User: The target is a thiosulfate sulfurtransferase from a Marinimicrobia bacterium, possibly just one domain of it, and the binder is an antibody Fv.

Target sequence: MSFQDISIKDFKRDLKHKALIIDIRDEESYHRGNISGSVNYNSEDIIKLIEESVKKEQRNKNIVICCYHGNSSRKVASFLSENGFNNIYSLIGGFSAWQNS

Starting design: VH: EVQLQESGPSLVKPSQTLSLTCSVTGDSITSDHWSWIRKFPGNKLEYMGYIFSDGSTKYHPSLKSRISITRDTSKNQYYLQLNSVTTEDTATYYCASEQDGVWGAGTTVTVSS VL: DIVLTQSPATLSVTPGDSVSLSCRASQSEMAVRHWYQQKSHESPRLLIKYASYLESGIPSRFSGSGSGTDFTLSINSVETEDFGMYFCQQDSIDTRTFGGGTKLEIK

The predicted pose of the binder on its target:
Amino acid sequence: MSFQDISIKDFKRDLKHKALIIDIRDEESYHRGNISGSVNYNSEDIIKLIEESVKKEQRNKNIVICCYHGNSSRKVASFLSENGFNNIYSLIGGFSAWQNS
Amino acid sequence: EVQLQESGPSLVKPSQTLSLTCSVTGDSITSDHWSWIRKFPGNKLEYMGYIFSDGSTKYHPSLKSRISITRDTSKNQYYLQLNSVTTEDTATYYCASEQDGVWGAGTTVTVSS
Amino acid sequence: DIVLTQSPATLSVTPGDSVSLSCRASQSEMAVRHWYQQKSHESPRLLIKYASYLESGIPSRFSGSGSGTDFTLSINSVETEDFGMYFCQQDSIDTRTFGGGTKLEIK
């Protein structure tokens, strides 16, 4: 397992201020509420991220993946790790947990 | 420059376990993901599974009950075990580096009584 | 399961011809795609990563394009050293799959 799960507490302390925060929820859900500073990515955007990182040799950036409940973000985090990203995190509990913090 | 070499038996009897070794030189096996792929007669390729740099594994669902991929970091080797083989497991077996896209030369294994 | 269908199965050409090899996935998924070449008595060689990124050392007559479910490998002015098998590969979130291959042979 080449990615890490991260709690809301640790995310706020260590990564929110410096990581690329990717929200993989549907566009409507993202627009109704999201983590400030996050960007909404669909499948095509994830593929473009991989392609750009190969071209720029940039696979060490900190990336946090957020879904609604923390389940699908682990699959996407695993996929990115399988494609050479070294600092991938999945936000435990997703946006739901973020809202309740 | 990474190089991979497969080794193991060329003939295995049905119901036995196929065991292969991949010897890696030019890179540490803890710095990449390493896979096993096989090519059947008729040129069909099948991705069998791989071992991550952290030692975790991911297997093709059709093989999950029979396959094991392990490693020995002190020997810079990783291994394939495939249990309960049948003649349908006759193939050329390759080990490969995932990041570099480099494959070994392949080793042909025939499953026959 | 995702099936990759490569067409044509066999492509007979004269050196100097330009050709396109097709690979179609049965479903759209979050996935990256690669192209491999395998000549007789050799192991497969990676040609193109991520649909269109040409590997170091691969001649510029090779190119790749496509997105979603449809991908193409193009060879501009085939050379005698290009004959052999060509495989597309898809690495999706759940599985890794090879296509059935296209044999490029001399007419």

Where does the binder sit?

Expert: It covers target helices bearing Ile47, Ile50, Val54, Phe79 and Glu82, along with the target's N-terminus. All structures and effects here come from computation rather than experiment. Numbering is sequential along each chain, and binder residues are labelled heavy or light; unlabelled ones belong to the target. Each mutant is built on the best design so far and compared with it.

User: Give me a call on heavy His33→Tyr/heavy Ser56→Val/light Ala31→Phe: keep, cut, or indifferent?

Expert: Cut; predicted binding worsens sharply. Originally, heavy His33 and heavy Ser56 hydrogen-bond to the backbones of Ser81 and Met1, and light Ala31 grazes Ile47 and Phe79. The mutant cannot be placed reliably, so crowding by the larger side chains is only a guess.

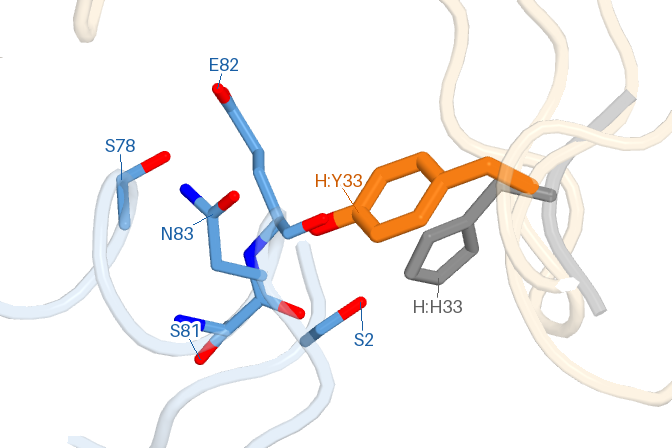
Heavy His33→Tyr overlaid on the earlier pose near Ser81 and Glu82, with the old side chain gray, the new one orange and target residues blue. Only one of the repeated predictions is pictured each time, with dashes for its possible hydrogen bonds; only those that persist from model to model count as bonds in the text.

User: Does heavy Phe52→Leu/heavy Lys58→Met/light Val32→Ile make the association less stable?

Expert: Yes, it is predicted to become much less stable. Heavy Phe52 rests against Glu82 and heavy Lys58 forms a salt bridge with it, whereas both replacements hardly reach it. Light Ile32 trades Ile47 for Phe79. Leaving the carboxylate without its positive partner plausibly contributes.

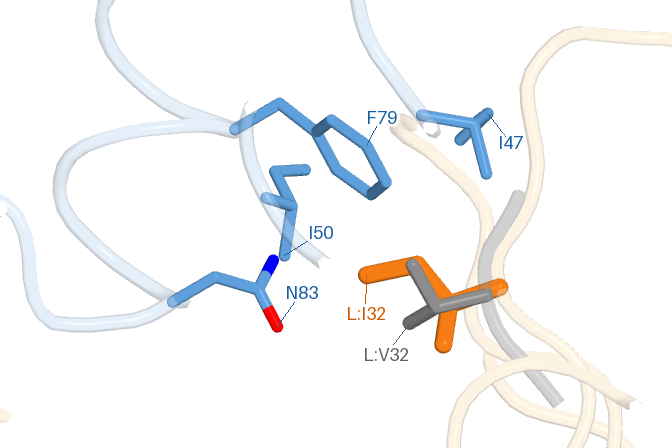
Light Val32→Ile beside Ile47, Ile50 and Phe79.

User: What would you expect from heavy Asp32→Asn/light Asp91→Glu/light Ser92→Thr?

Expert: Expect stronger binding, probably, so all three carry forward. Light Glu91 remains uncomfortably near the like-charged Glu82, but its extra length lets it lean on Phe79 and hydrogen-bond to Asn83. Light Val32 also gains Phe79. The other two replacements barely alter their contacts, though their share is unknown.

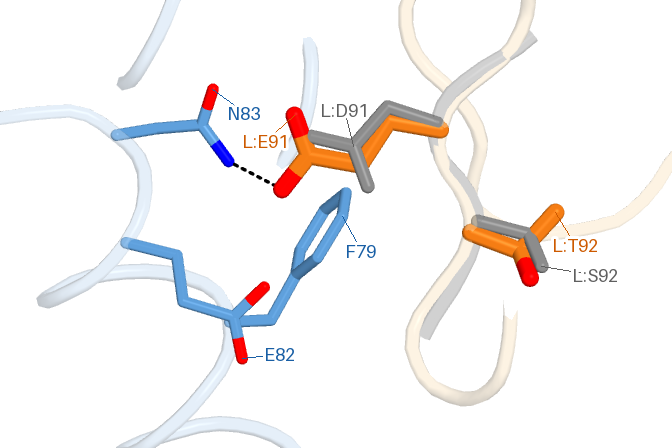
Light Asp91→Glu/light Ser92→Thr near Phe79, Glu82 and Asn83.

User: My colleague thinks heavy Ser56→Gln/light Glu29→Tyr/light Ile93→Gly binds more poorly than the best design so far. Is that true?

Expert: Yes, the prediction is far poorer binding. Glycine cannot reproduce light Ile93's contact with Lys75 and Phe79, and heavy Ser56's bond to Met1 is at risk. Light Glu29 has no steady partner to lose. No dependable arrangement emerges, leaving the cause open.

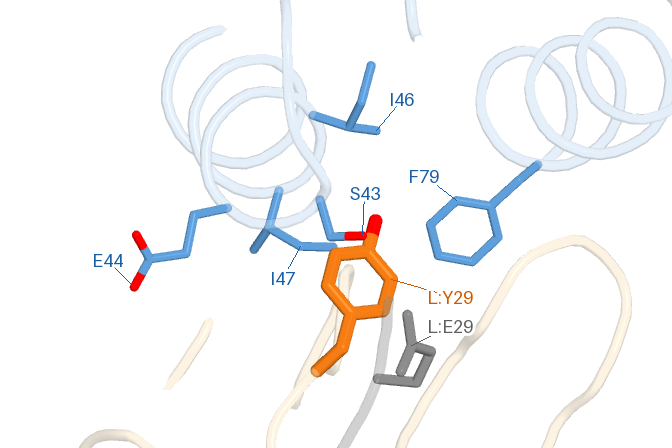
Light Glu29→Tyr overlaid on the earlier pose near Ser43, Glu44 and Ile47.

User: Does light Ala31→Ser/light Ala51→Thr/light Thr92→Ser cost us anything?

Expert: No cost; predicted binding holds about level, and the mutant is not adopted. Light Thr51 adds a hydrogen bond to Glu51 without evident net benefit, while the two serines skim the target as their predecessors do.

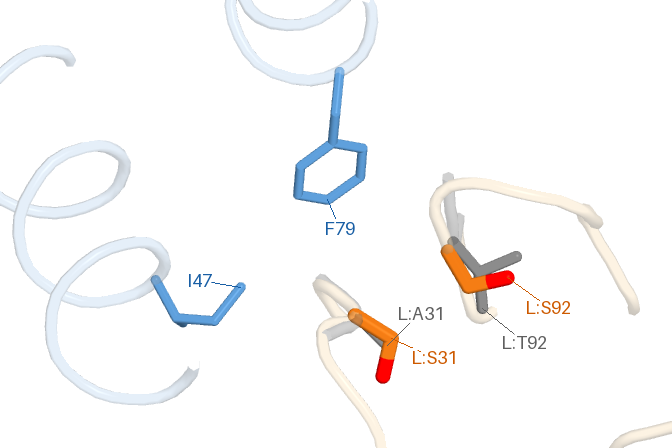
Light Ala31→Ser/light Thr92→Ser near Ile47 and Phe79.

User: Is heavy Phe52→Tyr/light Glu91→His likely to strengthen binding?

Expert: Yes, the model favors it, and both replacements stay. Heavy Tyr52 retains the ring's contacts with Met1 and Glu82, reaches Ser2, and adds hydrogen bonds to Ser78 and Glu82. Light His91 gives up the Asn83 bond but keeps Phe79 and hydrogen-bonds to Glu82. Heavy Tyr50 loses its own bond to Glu82, yet exchanging a repelling acid for a donor probably suits this spot.

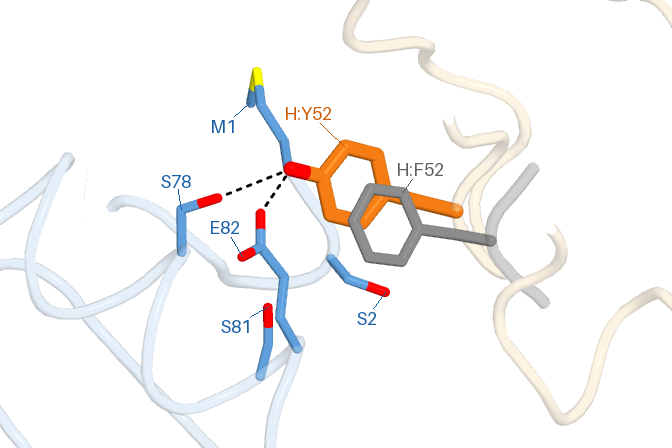
Heavy Phe52→Tyr among Met1, Ser2, Ser78 and Glu82.

User: Keep or cut heavy Asn32→Asp/heavy Tyr52→Phe/light His91→Ile?

Expert: Cut; computed binding is much worse. Heavy Phe52 preserves the ring contacts but lacks the hydroxyl that bonds to Ser78 and Glu82. Light Ile91 loses the Glu82 bond and only brushes Phe79 and Asn83, while heavy position 32 stays out of contact. Hydrophobic bulk seems a poor substitute for those donors.

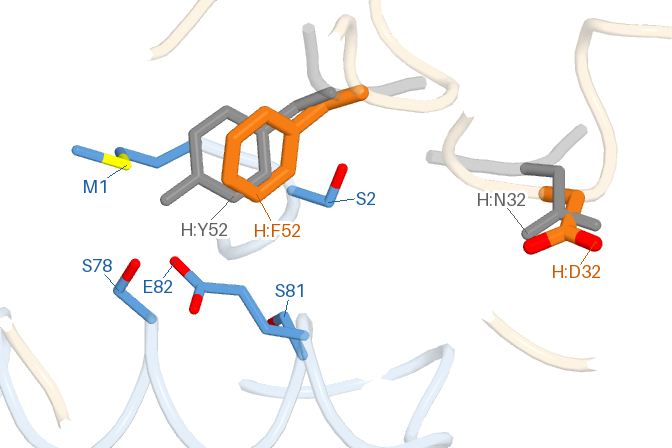
Heavy Tyr52→Phe/heavy Asn32→Asp, with Ser78 and Glu82 drawn.

User: Does heavy Asp54→Leu/light His91→Ser/light Asp94→Glu destabilize the complex?

Expert: Yes, greatly, in the prediction. Heavy Leu54 cannot keep the aspartate's hydrogen bond to the Ser2 backbone. Light Ser91 loses Glu82 and most contact with Phe79, presumably because it is too short. Light position 94 just grazes Lys75 either way.

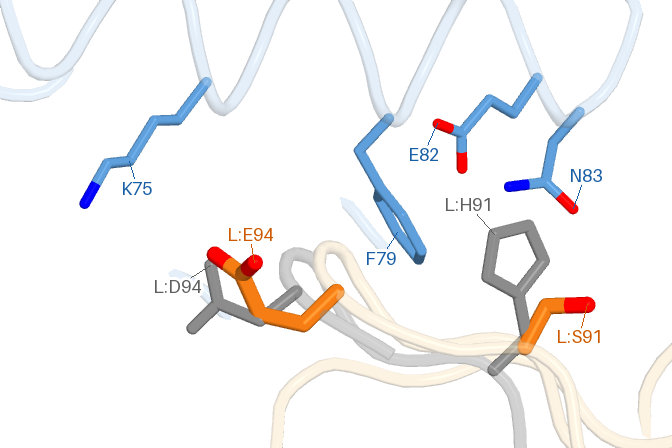
Light His91→Ser/light Asp94→Glu near Lys75, Phe79 and Glu82.

User: What should I expect from heavy Tyr50→Phe/light Ile93→Thr?

Expert: Expect weaker binding, likely. Heavy Phe50 still lies against Glu82, but the smaller, more polar light Thr93 lets go of Val76 while retaining Lys75 and Phe79. Light Tyr50 also loses its hydrogen bond to Asn83, and a new salt bridge from light Asp94 to Lys75 does not rescue the mutant.

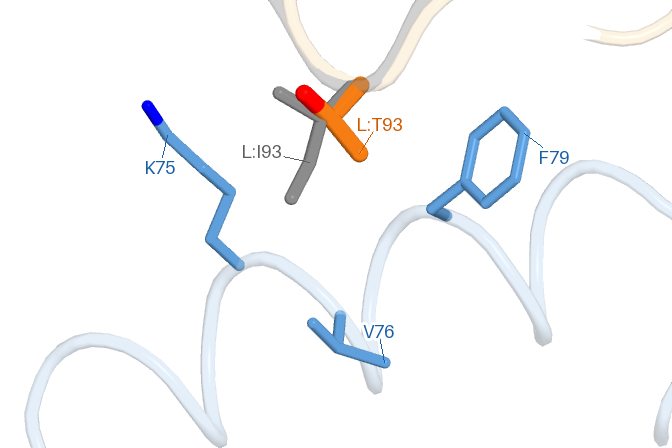
Light Ile93→Thr beside Lys75, Val76 and Phe79.

User: Is my colleague right that heavy Tyr50→Ile/light Lys49→Val/light Tyr53→Trp binds more poorly?

Expert: Yes, far more poorly, as modelled. Heavy Ile50 loses Glu82, and heavy Tyr52 loses Met1 and its Ser78 bond, suggesting that the ring at heavy 50 supports its neighbor. Light Trp53 exchanges contact with Lys55 for a glancing touch on Val54, while light Val49 loses its faint contact with Val54.

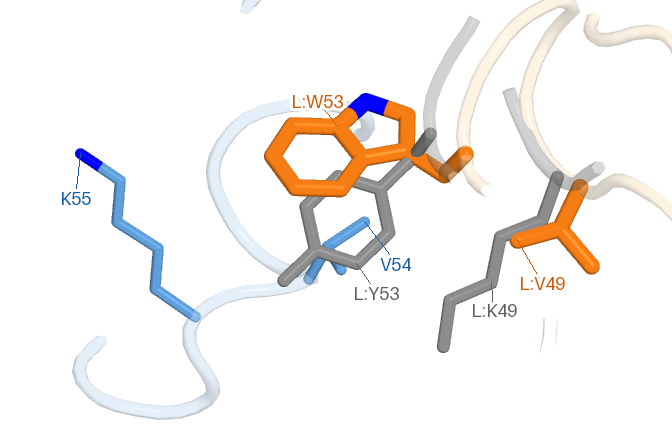
Light Tyr53→Trp/light Lys49→Val near Val54 and Lys55.

User: Do we give up anything with heavy Asp54→Tyr/light Met30→Gly?

Expert: Yes, much predicted binding is lost. Light Met30 spreads across Ser43, Ile46, Ile47 and Phe79, a largely hydrophobic patch that glycine leaves mostly uncovered. Heavy Tyr54 finds Phe3 and Arg74 but forfeits the Ser2 backbone bond, and heavy Tyr52 slips away from the N-terminus.

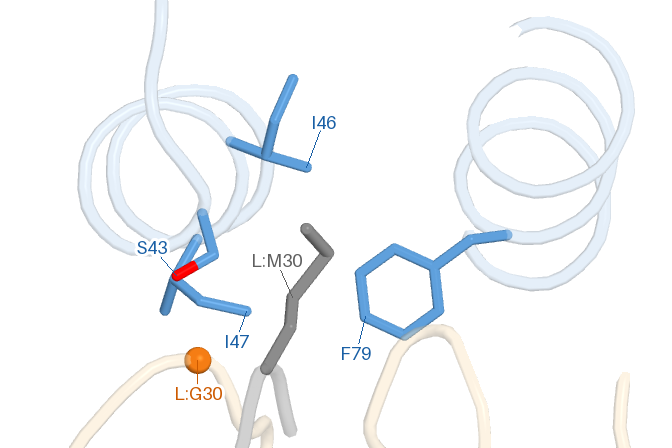
Light Met30→Gly beside Ser43, Ile46, Ile47 and Phe79.

User: Is light Val32→Ile/light Tyr50→Val/light Ile93→Val likely to strengthen binding?

Expert: No, it is predicted to weaken it greatly. Light Tyr50 spans Ile50, Glu51 and Val54 and hydrogen-bonds to Asn83; valine retains only Glu51. Light Val93 keeps Phe79 but loses Lys75 and Val76. Light Ile32 adds Phe79, apparently too little to offset the shrinkage.

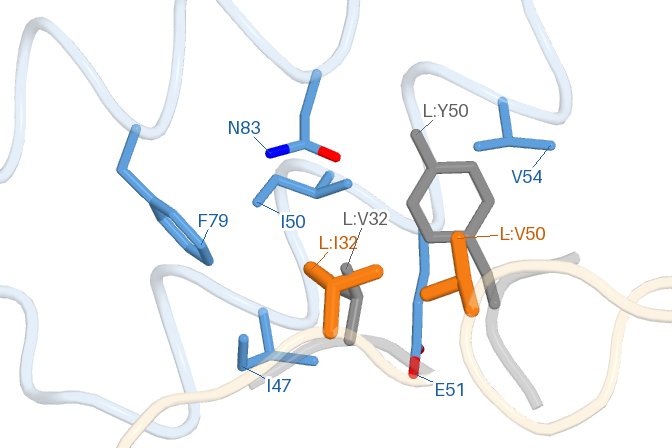
Light Val32→Ile/light Tyr50→Val near Ile50, Glu51, Val54 and Phe79.

User: What is your call on heavy Ser53→Thr/light Ala31→Asp/light Tyr50→Lys?

Expert: Cut; modelled binding worsens. Light Lys50 partly imitates the tyrosine, lying along Ile50 and Glu51 and bonding to the Asn83 backbone, but misses Val54. Heavy Thr53 loses the serine's hydrogen bond to Ser2, and light Asp31 puts a charge beside nonpolar Ile47 and Phe79, which may also hurt.

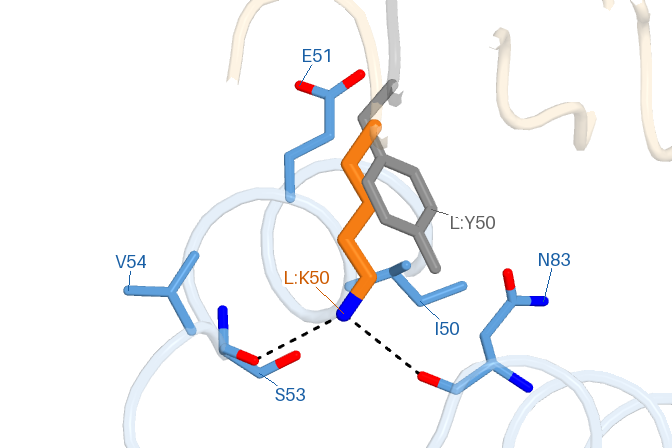
Light Tyr50→Lys near Ile50, Glu51, Val54 and Asn83.

User: Does heavy Tyr52→Lys/light Tyr50→Ser make the association less stable?

Expert: Yes, predicted stability falls. Heavy Lys52 forms a salt bridge with Glu82 but abandons Met1, Ser2 and Ser78, and neighboring bonds to the N-terminal backbone disappear. Light Ser50 keeps only Glu51. One charge pair seems insufficient to repay the loss of two broad rings.

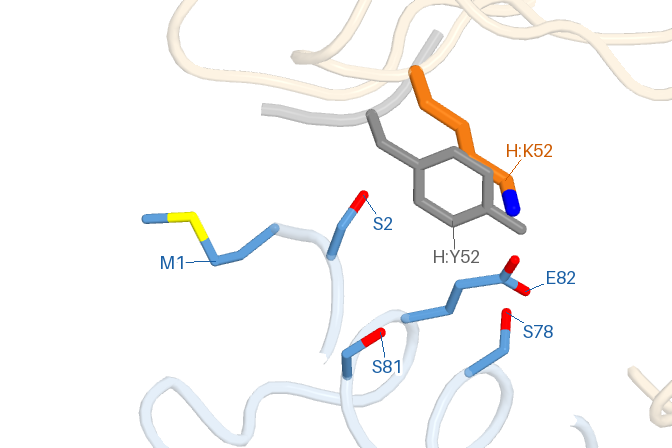
Heavy Tyr52→Lys among Met1, Ser2, Ser78 and Glu82.

User: What would you expect if we tried heavy Ser56→Phe/heavy Lys58→Ile/light Met30→Phe?

Expert: Expect far weaker binding. The heavy replacements remove the groups that bond to Met1 and pair with Glu82, and a rigid ring may fit the Ile46 and Ile47 patch less well than flexible light Met30. The mutant's position is too uncertain to confirm either idea.

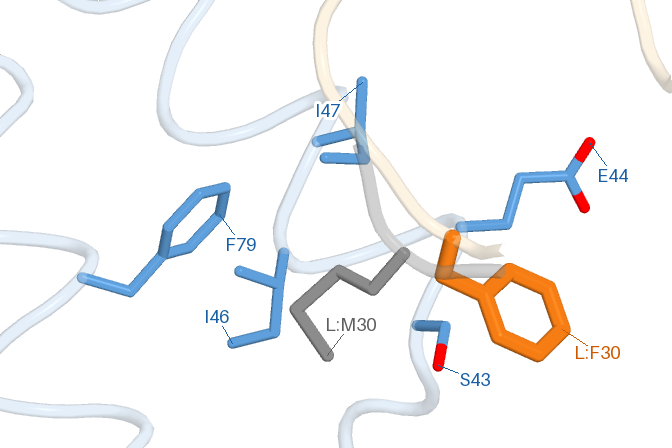
Light Met30→Phe overlaid on the earlier pose near Ile46, Ile47 and Phe79.

User: My colleague suspects heavy Glu98→Leu/light Arg33→Tyr/light Ala51→Thr binds more poorly. Do you agree?

Expert: No, it is predicted to bind more strongly and becomes the best design so far. The contacts explain little: heavy 98 and light 33 have no steady target partner before or after, and light Thr51 merely brushes Glu51. Light Tyr50 now also rests against Asn83, so an indirect effect on loop shape is possible.

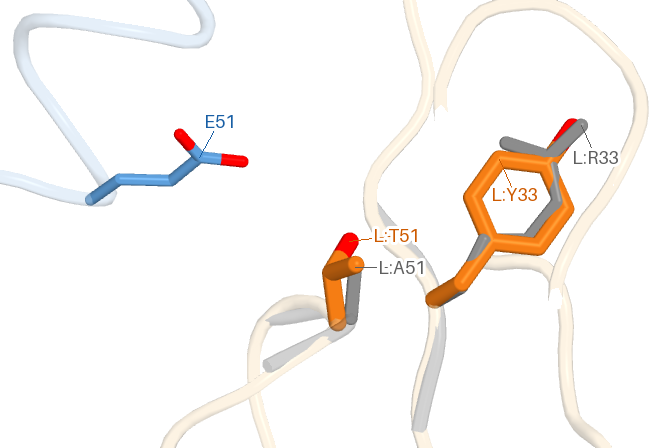
Light Ala51→Thr/light Arg33→Tyr, with Glu51 drawn.

User: Does heavy Tyr50→Arg/light Thr51→Tyr/light Tyr53→Trp cost us anything?

Expert: Yes, computed binding drops steeply. Heavy Arg50 gains a salt bridge to Glu82, but heavy Lys58 loses its own, as though they compete. Light Tyr51 presses on Glu51 while light Tyr50 loosens against Asn83. Light Trp53 covers Val54 and Lys55 just as tyrosine does.

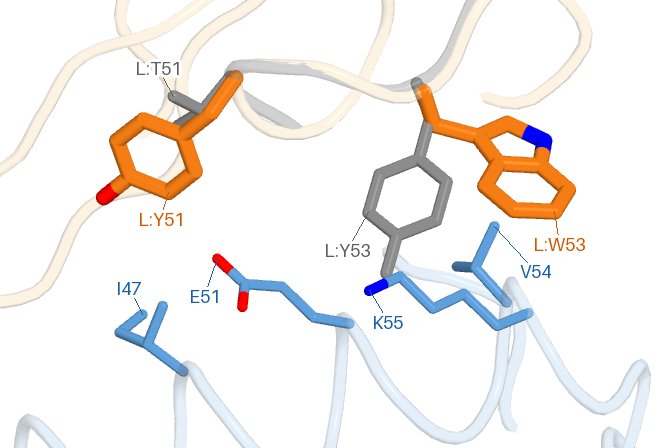
Light Tyr53→Trp/light Thr51→Tyr near Glu51, Val54 and Lys55.

User: Is heavy Tyr50→Ser/heavy Asp54→Gln likely to strengthen binding?

Expert: No, it probably weakens it, by this prediction. Heavy Ser50 no longer reaches Glu82, and heavy Gln54 swaps the Ser2 backbone bond for contact with Met1. Heavy Tyr52 again loses Met1 and Ser78, as it does with isoleucine at heavy 50.

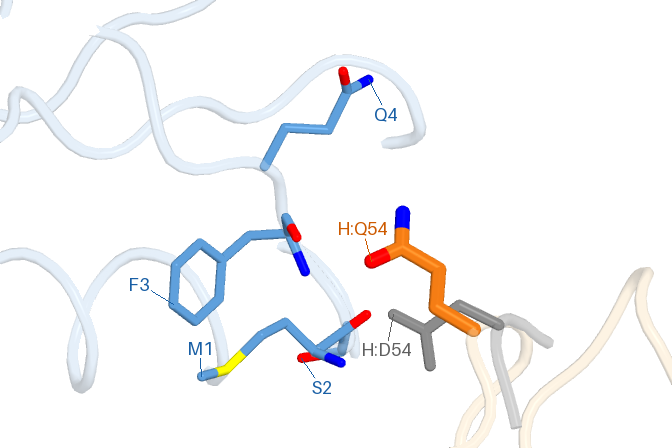
Heavy Asp54→Gln near Met1, Ser2 and Phe3.

User: Which design is best overall?

Expert: It is the one combining heavy Asp32→Asn/Phe52→Tyr/Glu98→Leu with light Arg33→Tyr/Ala51→Thr/Asp91→His/Ser92→Thr. Its interface is confidently modelled, and its predicted binding is far better than the starting design's.

Final sequence: VH: EVQLQESGPSLVKPSQTLSLTCSVTGDSITSNHWSWIRKFPGNKLEYMGYIYSDGSTKYHPSLKSRISITRDTSKNQYYLQLNSVTTEDTATYYCASLQDGVWGAGTTVTVSS VL: DIVLTQSPATLSVTPGDSVSLSCRASQSEMAVYHWYQQKSHESPRLLIKYTSYLESGIPSRFSGSGSGTDFTLSINSVETEDFGMYFCQQHTIDTRTFGGGTKLEIK

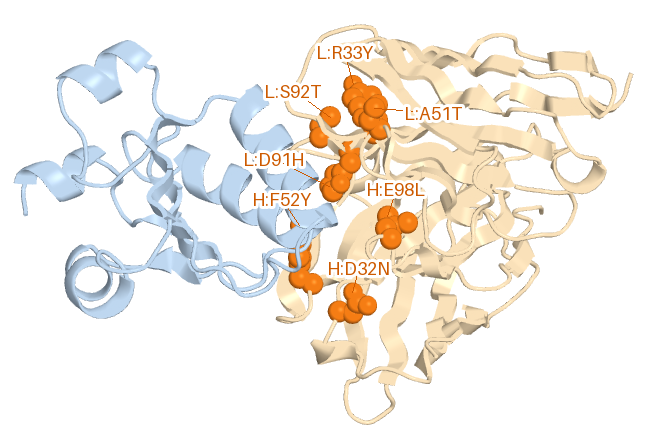
The final complex, with the target pale blue, the binder pale orange and side chains that differ from the start as orange spheres.

User: So what does this target want from a binder?

Expert: The predictions favor surrounding Glu82 with complementary partners: hydrogen bonds from heavy Tyr52 and light His91, a salt bridge from heavy Lys58, and the ring of heavy Tyr50. Small polar residues at heavy 53, 54 and 56 suit the N-terminus, while heavy His33 holds the Ser81 backbone.

The hydrophobic face around Ile47, Ile50 and Phe79 favors aliphatic side chains at light Met30, Val32 and Ile93, with light Tyr50 and Tyr53 extending coverage toward Val54 and Lys55.

The predictions argue against an acid facing Glu82, shrinking the main hydrophobic contacts, putting bulk beside the N-terminus, or trading tyrosines for extra salt bridges. Since the replacements come in groups, these preferences for individual positions remain inferences.